The starting design was a nanobody (VHH) of 120 residues, modelled with all three CDR loops and part of its framework against a largely basic surface of fibroblast growth factor 2.

Target sequence: MAAGAAGSITTLPALPDDGGGGAFPPGHFKDPKRLYCKNGGFFLRINPDGRVDGVREKSDPHIKLQLQAEERGVVSIKGVSANRFLAMKEDGRLLALKCATEECFFFERLESNNYNTYRSRKYSDWYVALKRTGQYKPGPKTGPGQKAILFLPMSAKS

Starting nanobody sequence: QWQLVESGGGLVQAGGSLRLSCTASGFTFSTYEMGWYRQTAGNEREWVALIDTEGDTGYADSVKGRFTISRDNAKNTVYLQMNSLKPEDTAVYYCTATSDSSDYPEPDYWGQGTPVTVSS

Folding the sequences together gives this model.
Amino acid sequence: MAAGAAGSITTLPALPDDGGGGAFPPGHFKDPKRLYCKNGGFFLRINPDGRVDGVREKSDPHIKLQLQAEERGVVSIKGVSANRFLAMKEDGRLLALKCATEECFFFERLESNNYNTYRSRKYSDWYVALKRTGQYKPGPKTGPGQKAILFLPMSAKS
Amino acid sequence: QWQLVESGGGLVQAGGSLRLSCTASGFTFSTYEMGWYRQTAGNEREWVALIDTEGDTGYADSVKGRFTISRDNAKNTVYLQMNSLKPEDTAVYYCTATSDSSDYPEPDYWGQGTPVTVSS
């Protein structure tokens, strides 16, 4: 066997292109992603000060995200550069925290056309969403069927 | 027939200000997201700013803090206040309108454009 260790699932040698993290077991390291919002064509951005917005520039250093499985179908979303976890607050704000809390976990669901949604586990009626302005859409204004909640995970390896 | 008519472009020295206006007709203005794009010679049109139907605004990073978009639904008019202008802001500026239900990131309607030249 090449470098792969016997008796353990250690590697997936093919580079995933646009898939979600479904090929990896929960809790394992995954390659970073960019999350492309169908509404307005913005990448989800986690800024160093914890602000969350969208940007169209593919080379922006703050759109590289690490989606980490917490359990089956539940992920945290961490800005690699900002080193902060996306959180949905009780008032529907999106912001990013230095440490993961109960507000930092999202149900990841594959929808049609290879887009995913990210629904707050703690505030389960509300979704991660971006407006066409590049601002985030507050949780209470989000809902199923909106383009604003649809994100395509794209490879961010650089 | 819809129409978007820009005005307010011209020649200005670096550090100066201009206010662009765009008056719309032929559609229900209050239900459209209004915006501005610009195009420099030899380049693709680039997004500058957007104001949605709720009045929330967004800006390209290159213009944040210098440009302000606003709308007046009673006058069917969107504005772009451009302050602290730089030579790299020289472009043709296009007013745009997008239905809030559009399936595409690109605008539905485009104006003819108004040229802005920022001299050093």

Residues are numbered sequentially along each chain, not by an antibody scheme. Every structure and binding outcome described here was computed, not measured.

The target loop bearing K131, R132 and T133 lay at the centre of the site. The binder met K131 with the acidic D52, E54 and D56 of CDR2, and surrounded R132 with E33, L50, T98 and the CDR3 backbone. In the binder's framework, W47 rested against target F42 and R56, Y37 hydrogen-bonded to R56, and D61 paired with target R45. This design was the initial baseline.

Trial 1 combined D52L and D103L. Binder D52 had paired with target K131 and touched T133, while D103, in CDR3, had paired with target K147. Following these substitutions, the complex was predicted to be about equally stable, and the baseline was kept. L52 still touched T133, L103 only grazed K147, and several neighbouring CDR2 contacts disappeared. The two salt bridges may have contributed little, as is common for ion pairs that compete with water.

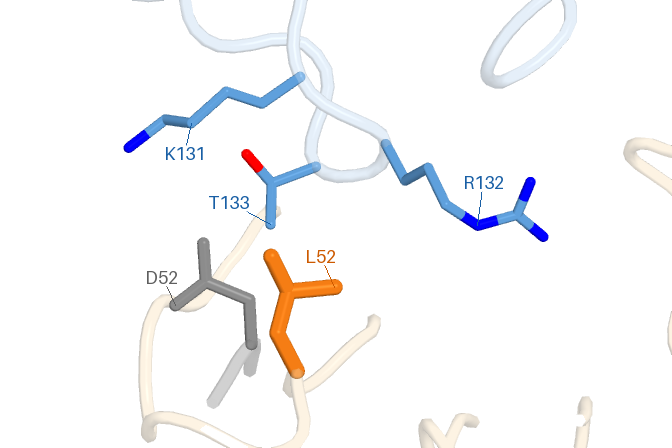
D52L is shown with the old side chain in gray, the new one in orange, and target K131, R132 and T133 in blue. The close-ups each come from a single predicted structure, whose polar contacts are dashed; the description keeps to bonds found in a majority of the models.

Trial 2 made D52E, lengthening the acid that paired with target K131. Applied to the baseline, it was predicted to disfavor binding. The variant could not be placed reliably. Since leucine had been tolerated, reach may have mattered more here than charge.

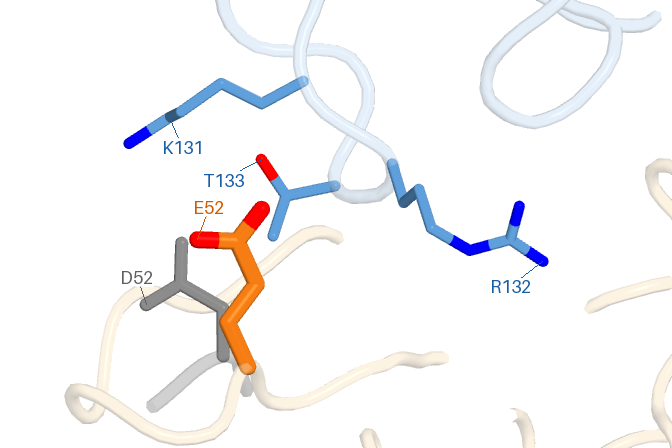
D52E is shown beside target K131, R132 and T133.

Trial 3 introduced L50Q and E54Q in CDR2, where L50 had lain against target R132 and T133, and E54 had paired with K131 and K141. Placed in the baseline, they shifted predicted binding unfavorably. No dependable pose emerged, so the loss of either a nonpolar contact or a charge could have been responsible.

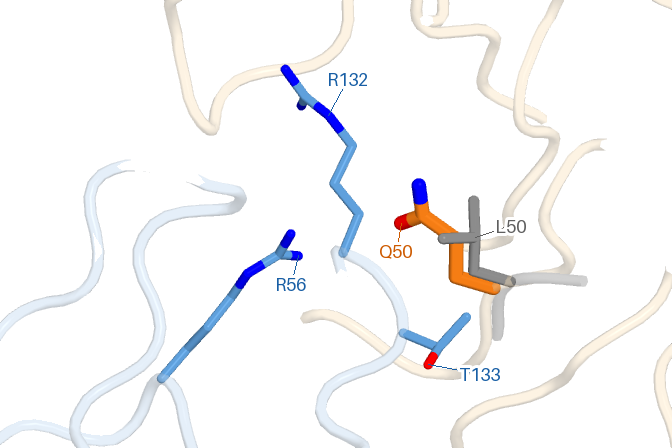
L50Q is shown with target R56, R132 and T133.

Trial 4 made T98E and S102P in CDR3. Both original residues had met target R132, T98 by packing and S102 through a backbone hydrogen bond. In silico, the pair lowered affinity greatly. The new contacts were uncertain, but proline restricts the backbone and lacks an amide hydrogen, and may have distorted the loop.

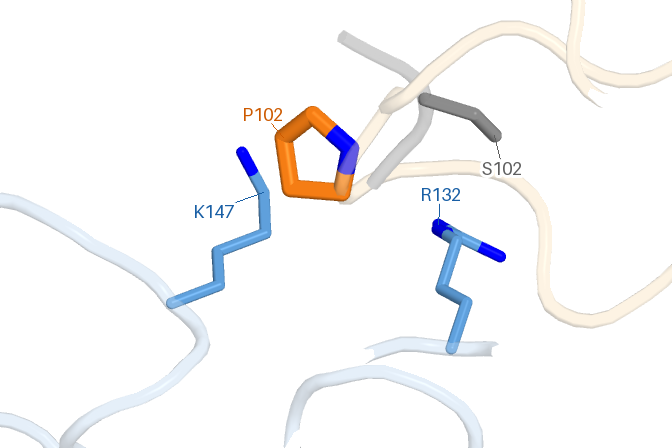
S102P is laid onto the baseline pose near target R132 and K147.

Trial 5 joined E54M, which removed the acid facing target K131 and K141, with G58S, at a CDR2 glycine that had just brushed T133. With both substitutions, the modelled complex was far less stable. Its geometry was unresolved, leaving lost charge and added bulk as possible causes.

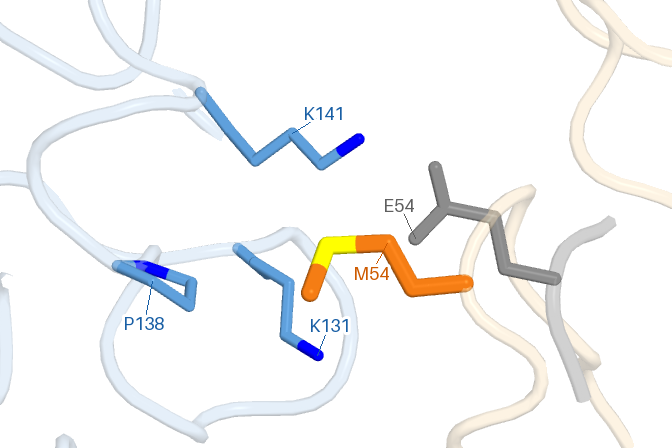
E54M is shown with target K131, P138 and K141.

Trial 6 paired L50T with G58K, shortening the side chain against target R132 and T133 and adding a long cation beside T133. Applied to the baseline, the pair strongly disfavored binding in the prediction. No reliable placement was found, though lysine could plausibly have crowded or repelled the basic loop.

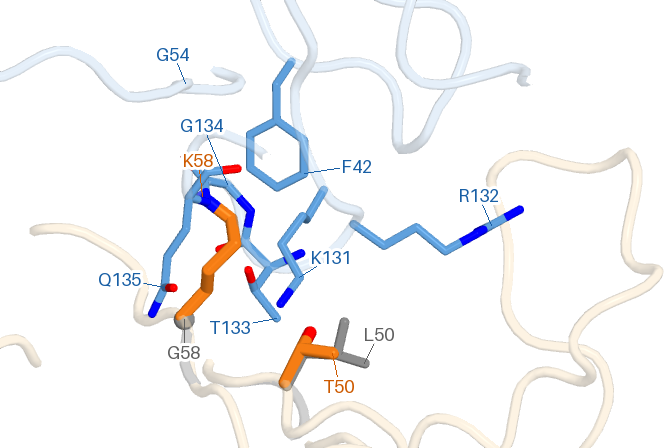
G58K and L50T are laid onto the baseline pose near target F42, G54 and K131 through Q135.

Trial 7 combined D52E and D56S, altering two aspartates that had paired with target K131. In the baseline, they shifted computed binding sharply for the worse, without a trustworthy pose. The penalty exceeded that of D52E alone, suggesting that D56 was useful, at least in this setting.

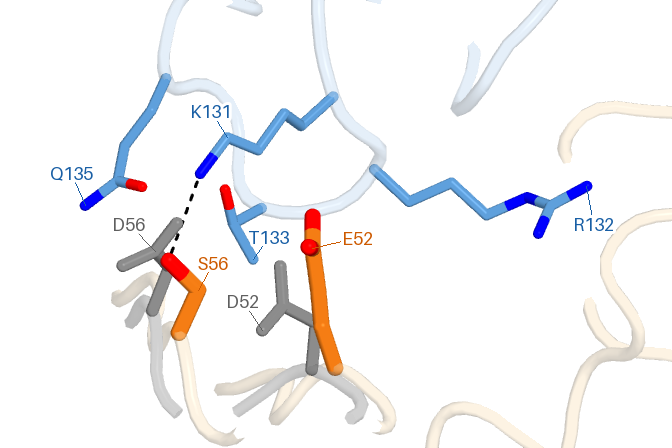
D52E and D56S are shown with target K131, R132, T133 and Q135.

Trial 8 shortened two acids through E33D and E54D. E33, in CDR1, had packed and paired with target R132, while E54 had reached K131 and K141. In silico, affinity fell. D33 kept its salt bridge, but D54 made no consistent contact. Target R132 gained a salt bridge to binder D100 and lost its backbone hydrogen bonds with S102 and Y104, possibly a poor exchange.

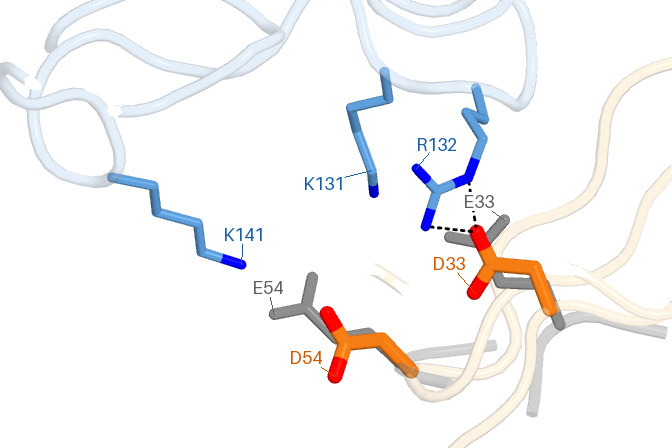
E54D and E33D are shown with target K131, R132 and K141.

Trial 9 made D103Q and Y104E in CDR3, where D103 had paired with target K147 and Y104 had formed a backbone hydrogen bond with R132. Afterwards, the predicted complex was less stable. The pose was too uncertain for contacts to explain why.

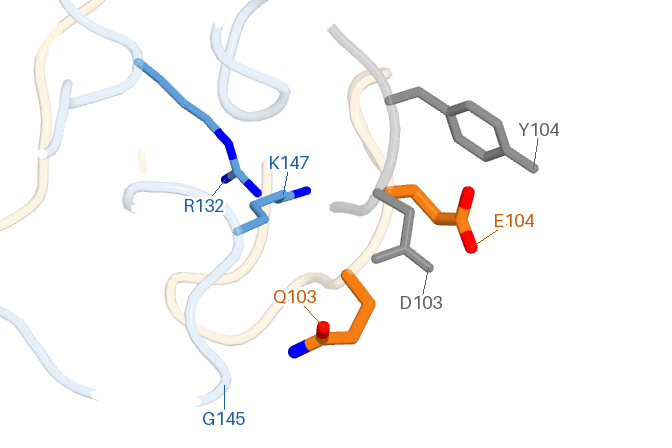
D103Q and Y104E are shown with target R132, G145 and K147.

Trial 10 tested G58Y alone, at the glycine bordering target T133. Applied to the baseline, it was predicted to disfavor binding strongly. Although its contacts could not be assigned, serine, lysine and tyrosine here had all accompanied large losses, suggesting a need for glycine's small size or backbone freedom.

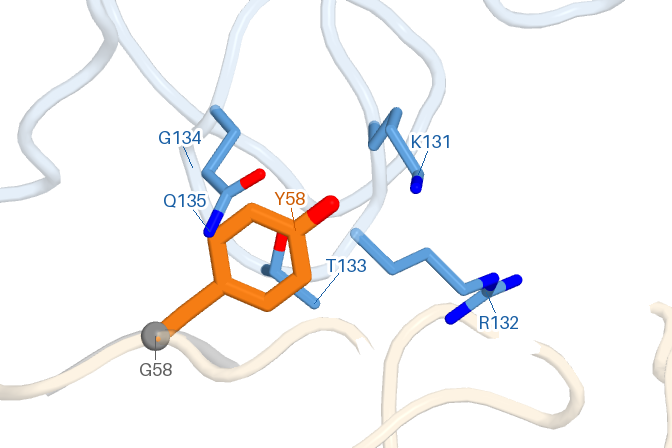
G58Y is laid onto the baseline pose beside target K131 through Q135.

Trial 11 combined S99E and S102P in CDR3. S99 had lacked a lasting target contact, whereas S102 had a backbone hydrogen bond with target R132. Placed in the baseline, they shifted predicted binding very unfavorably, leaving no clear pose. The proline shared with trial 4 was a likely cause, although it was not tested alone.

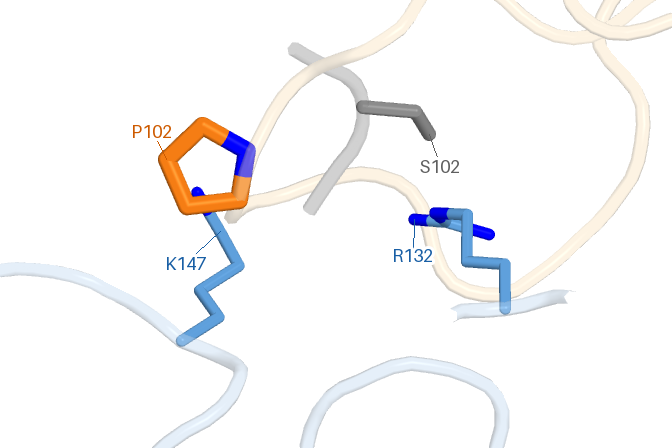
S102P is superimposed on the baseline pose with target R132 and K147.

Trial 12 introduced T57S in CDR2 and Y104H in CDR3, whose predecessors had made backbone hydrogen bonds with target Q135 and R132, respectively. In silico, the pair raised affinity, and both entered the baseline. S57 kept the bond with Q135, H104 had no persistent contact, and binder D103 lost its salt bridge to K147. These contacts did not explain the gain.

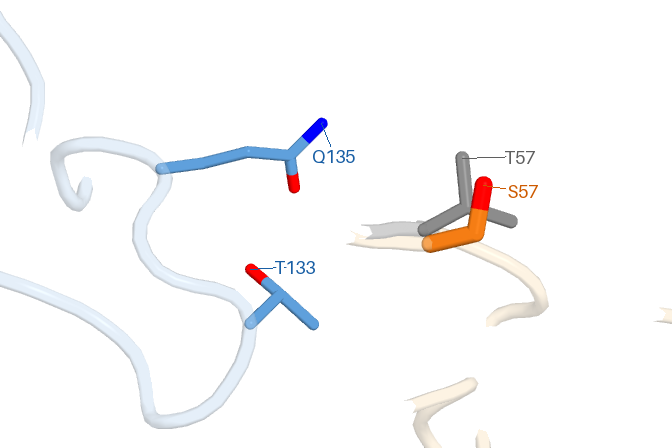
T57S is shown with target T133 and Q135.

Trial 13 made E33A and D100K. E33 had packed and paired with target R132, and D100, in CDR3, had by then a backbone hydrogen bond with K147. Following the substitutions, the computed complex was more stable, and both were carried forward. A33 and K100 only skimmed those partners, and the binder's D52, E54 and S57 lost polar links to target K131, K141 and Q135, respectively. The benefit could be traced neither to new contacts nor to one substitution.

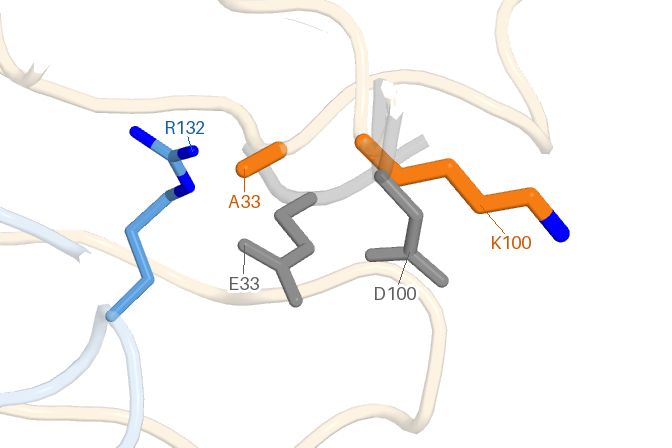
D100K and E33A are shown with target R132.

Trial 14 tested S101D, at a CDR3 serine in slight contact with target K147. Applied to the baseline, it was predicted to favor binding and was retained. D101 touched K147 just as lightly, and binder D56 ceased packing against K131. Longer-range attraction to the basic surface, or an effect on loop shape, may have helped.

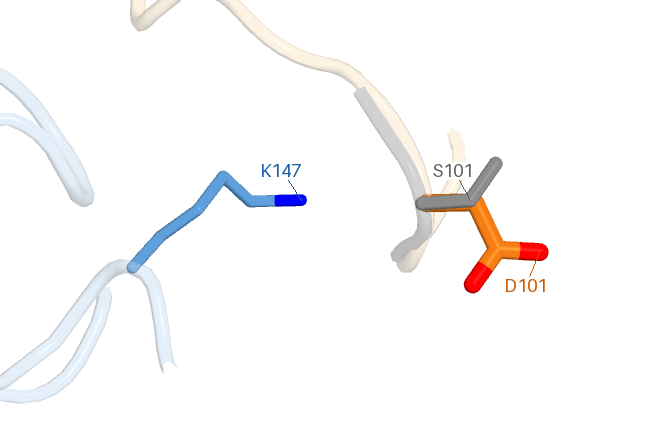
S101D is shown beside target K147.

Trial 15 combined S57N and S102Y. S57 had by then only brushed target T133 and Q135, while S102 had backbone hydrogen bonds with R132 and K147. Placed in the baseline, the pair shifted modelled binding very unfavorably. Binder N57 and S99 gained backbone bonds with Q135 and R132, respectively, but Y102 kept neither of serine's, and H104 lost one with R132 that the baseline had acquired. The bulky ring may have displaced CDR3.

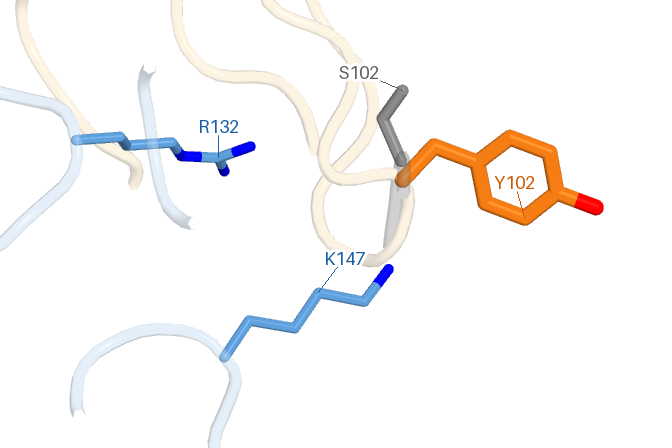
S102Y is shown with target R132 and K147.

Trial 16 made S102E alone, replacing the same serine bonded to target R132 and K147. In silico, it lowered affinity greatly. Both backbone bonds vanished, as did the packing of binder P105 against target G40, although S99 gained a backbone bond with R132. Even a complementary charge did not compensate, which, with the proline and tyrosine results, suggested that the loop needed a small, unconstrained residue here.

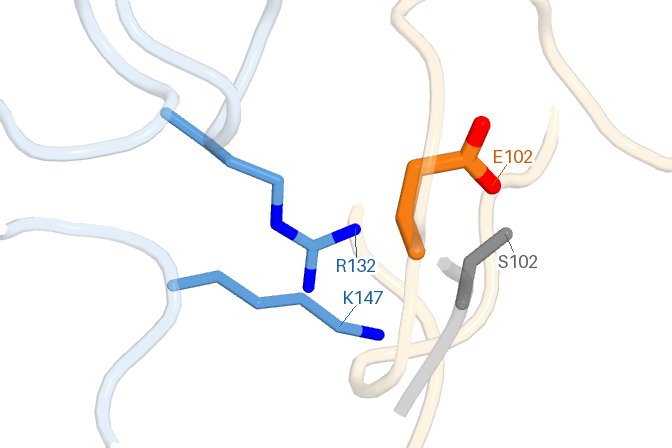
S102E is shown with target R132 and K147.

The best design was that of trial 14, carrying E33A, T57S, D100K, S101D and Y104H. It was predicted to bind far better than the starting design, and its interface was modelled with confidence.

Final nanobody sequence: QWQLVESGGGLVQAGGSLRLSCTASGFTFSTYAMGWYRQTAGNEREWVALIDTEGDSGYADSVKGRFTISRDNAKNTVYLQMNSLKPEDTAVYYCTATSKDSDHPEPDYWGQGTPVTVSS

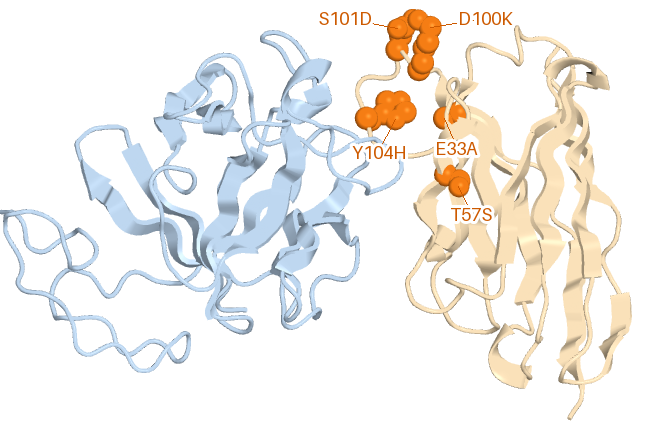
The final complex is shown with the target in pale blue, the binder in pale orange, and side chains that differ from the start as orange spheres.

Overall, the predictions favored a binder that held target R132 and K147 through CDR3 backbone hydrogen bonds, with a small serine at 102 engaging both, H104 engaging R132, and P105 lying against target G40 and G41. In CDR2, they favored a nonpolar L50 against R132 and T133, an acidic D56 facing K131, a residue shorter than glutamate at 52, and glycine at 58. Glutamate at 54 also appeared worth keeping, although it was never changed alone. The aromatic Y37 and W47 and the acidic D61 kept their framework contacts with target R56, F42 and R45, but were not varied.

Despite the target's basic surface, the predicted value of negative charge depended on position: an acid helped at binder position 101, was dispensable at 33, and was costly at 102. The substitutions to avoid, on these predictions, were any side chain at 58, proline or larger residues at 102, glutamate at 52 and, less certainly, polar residues at 50.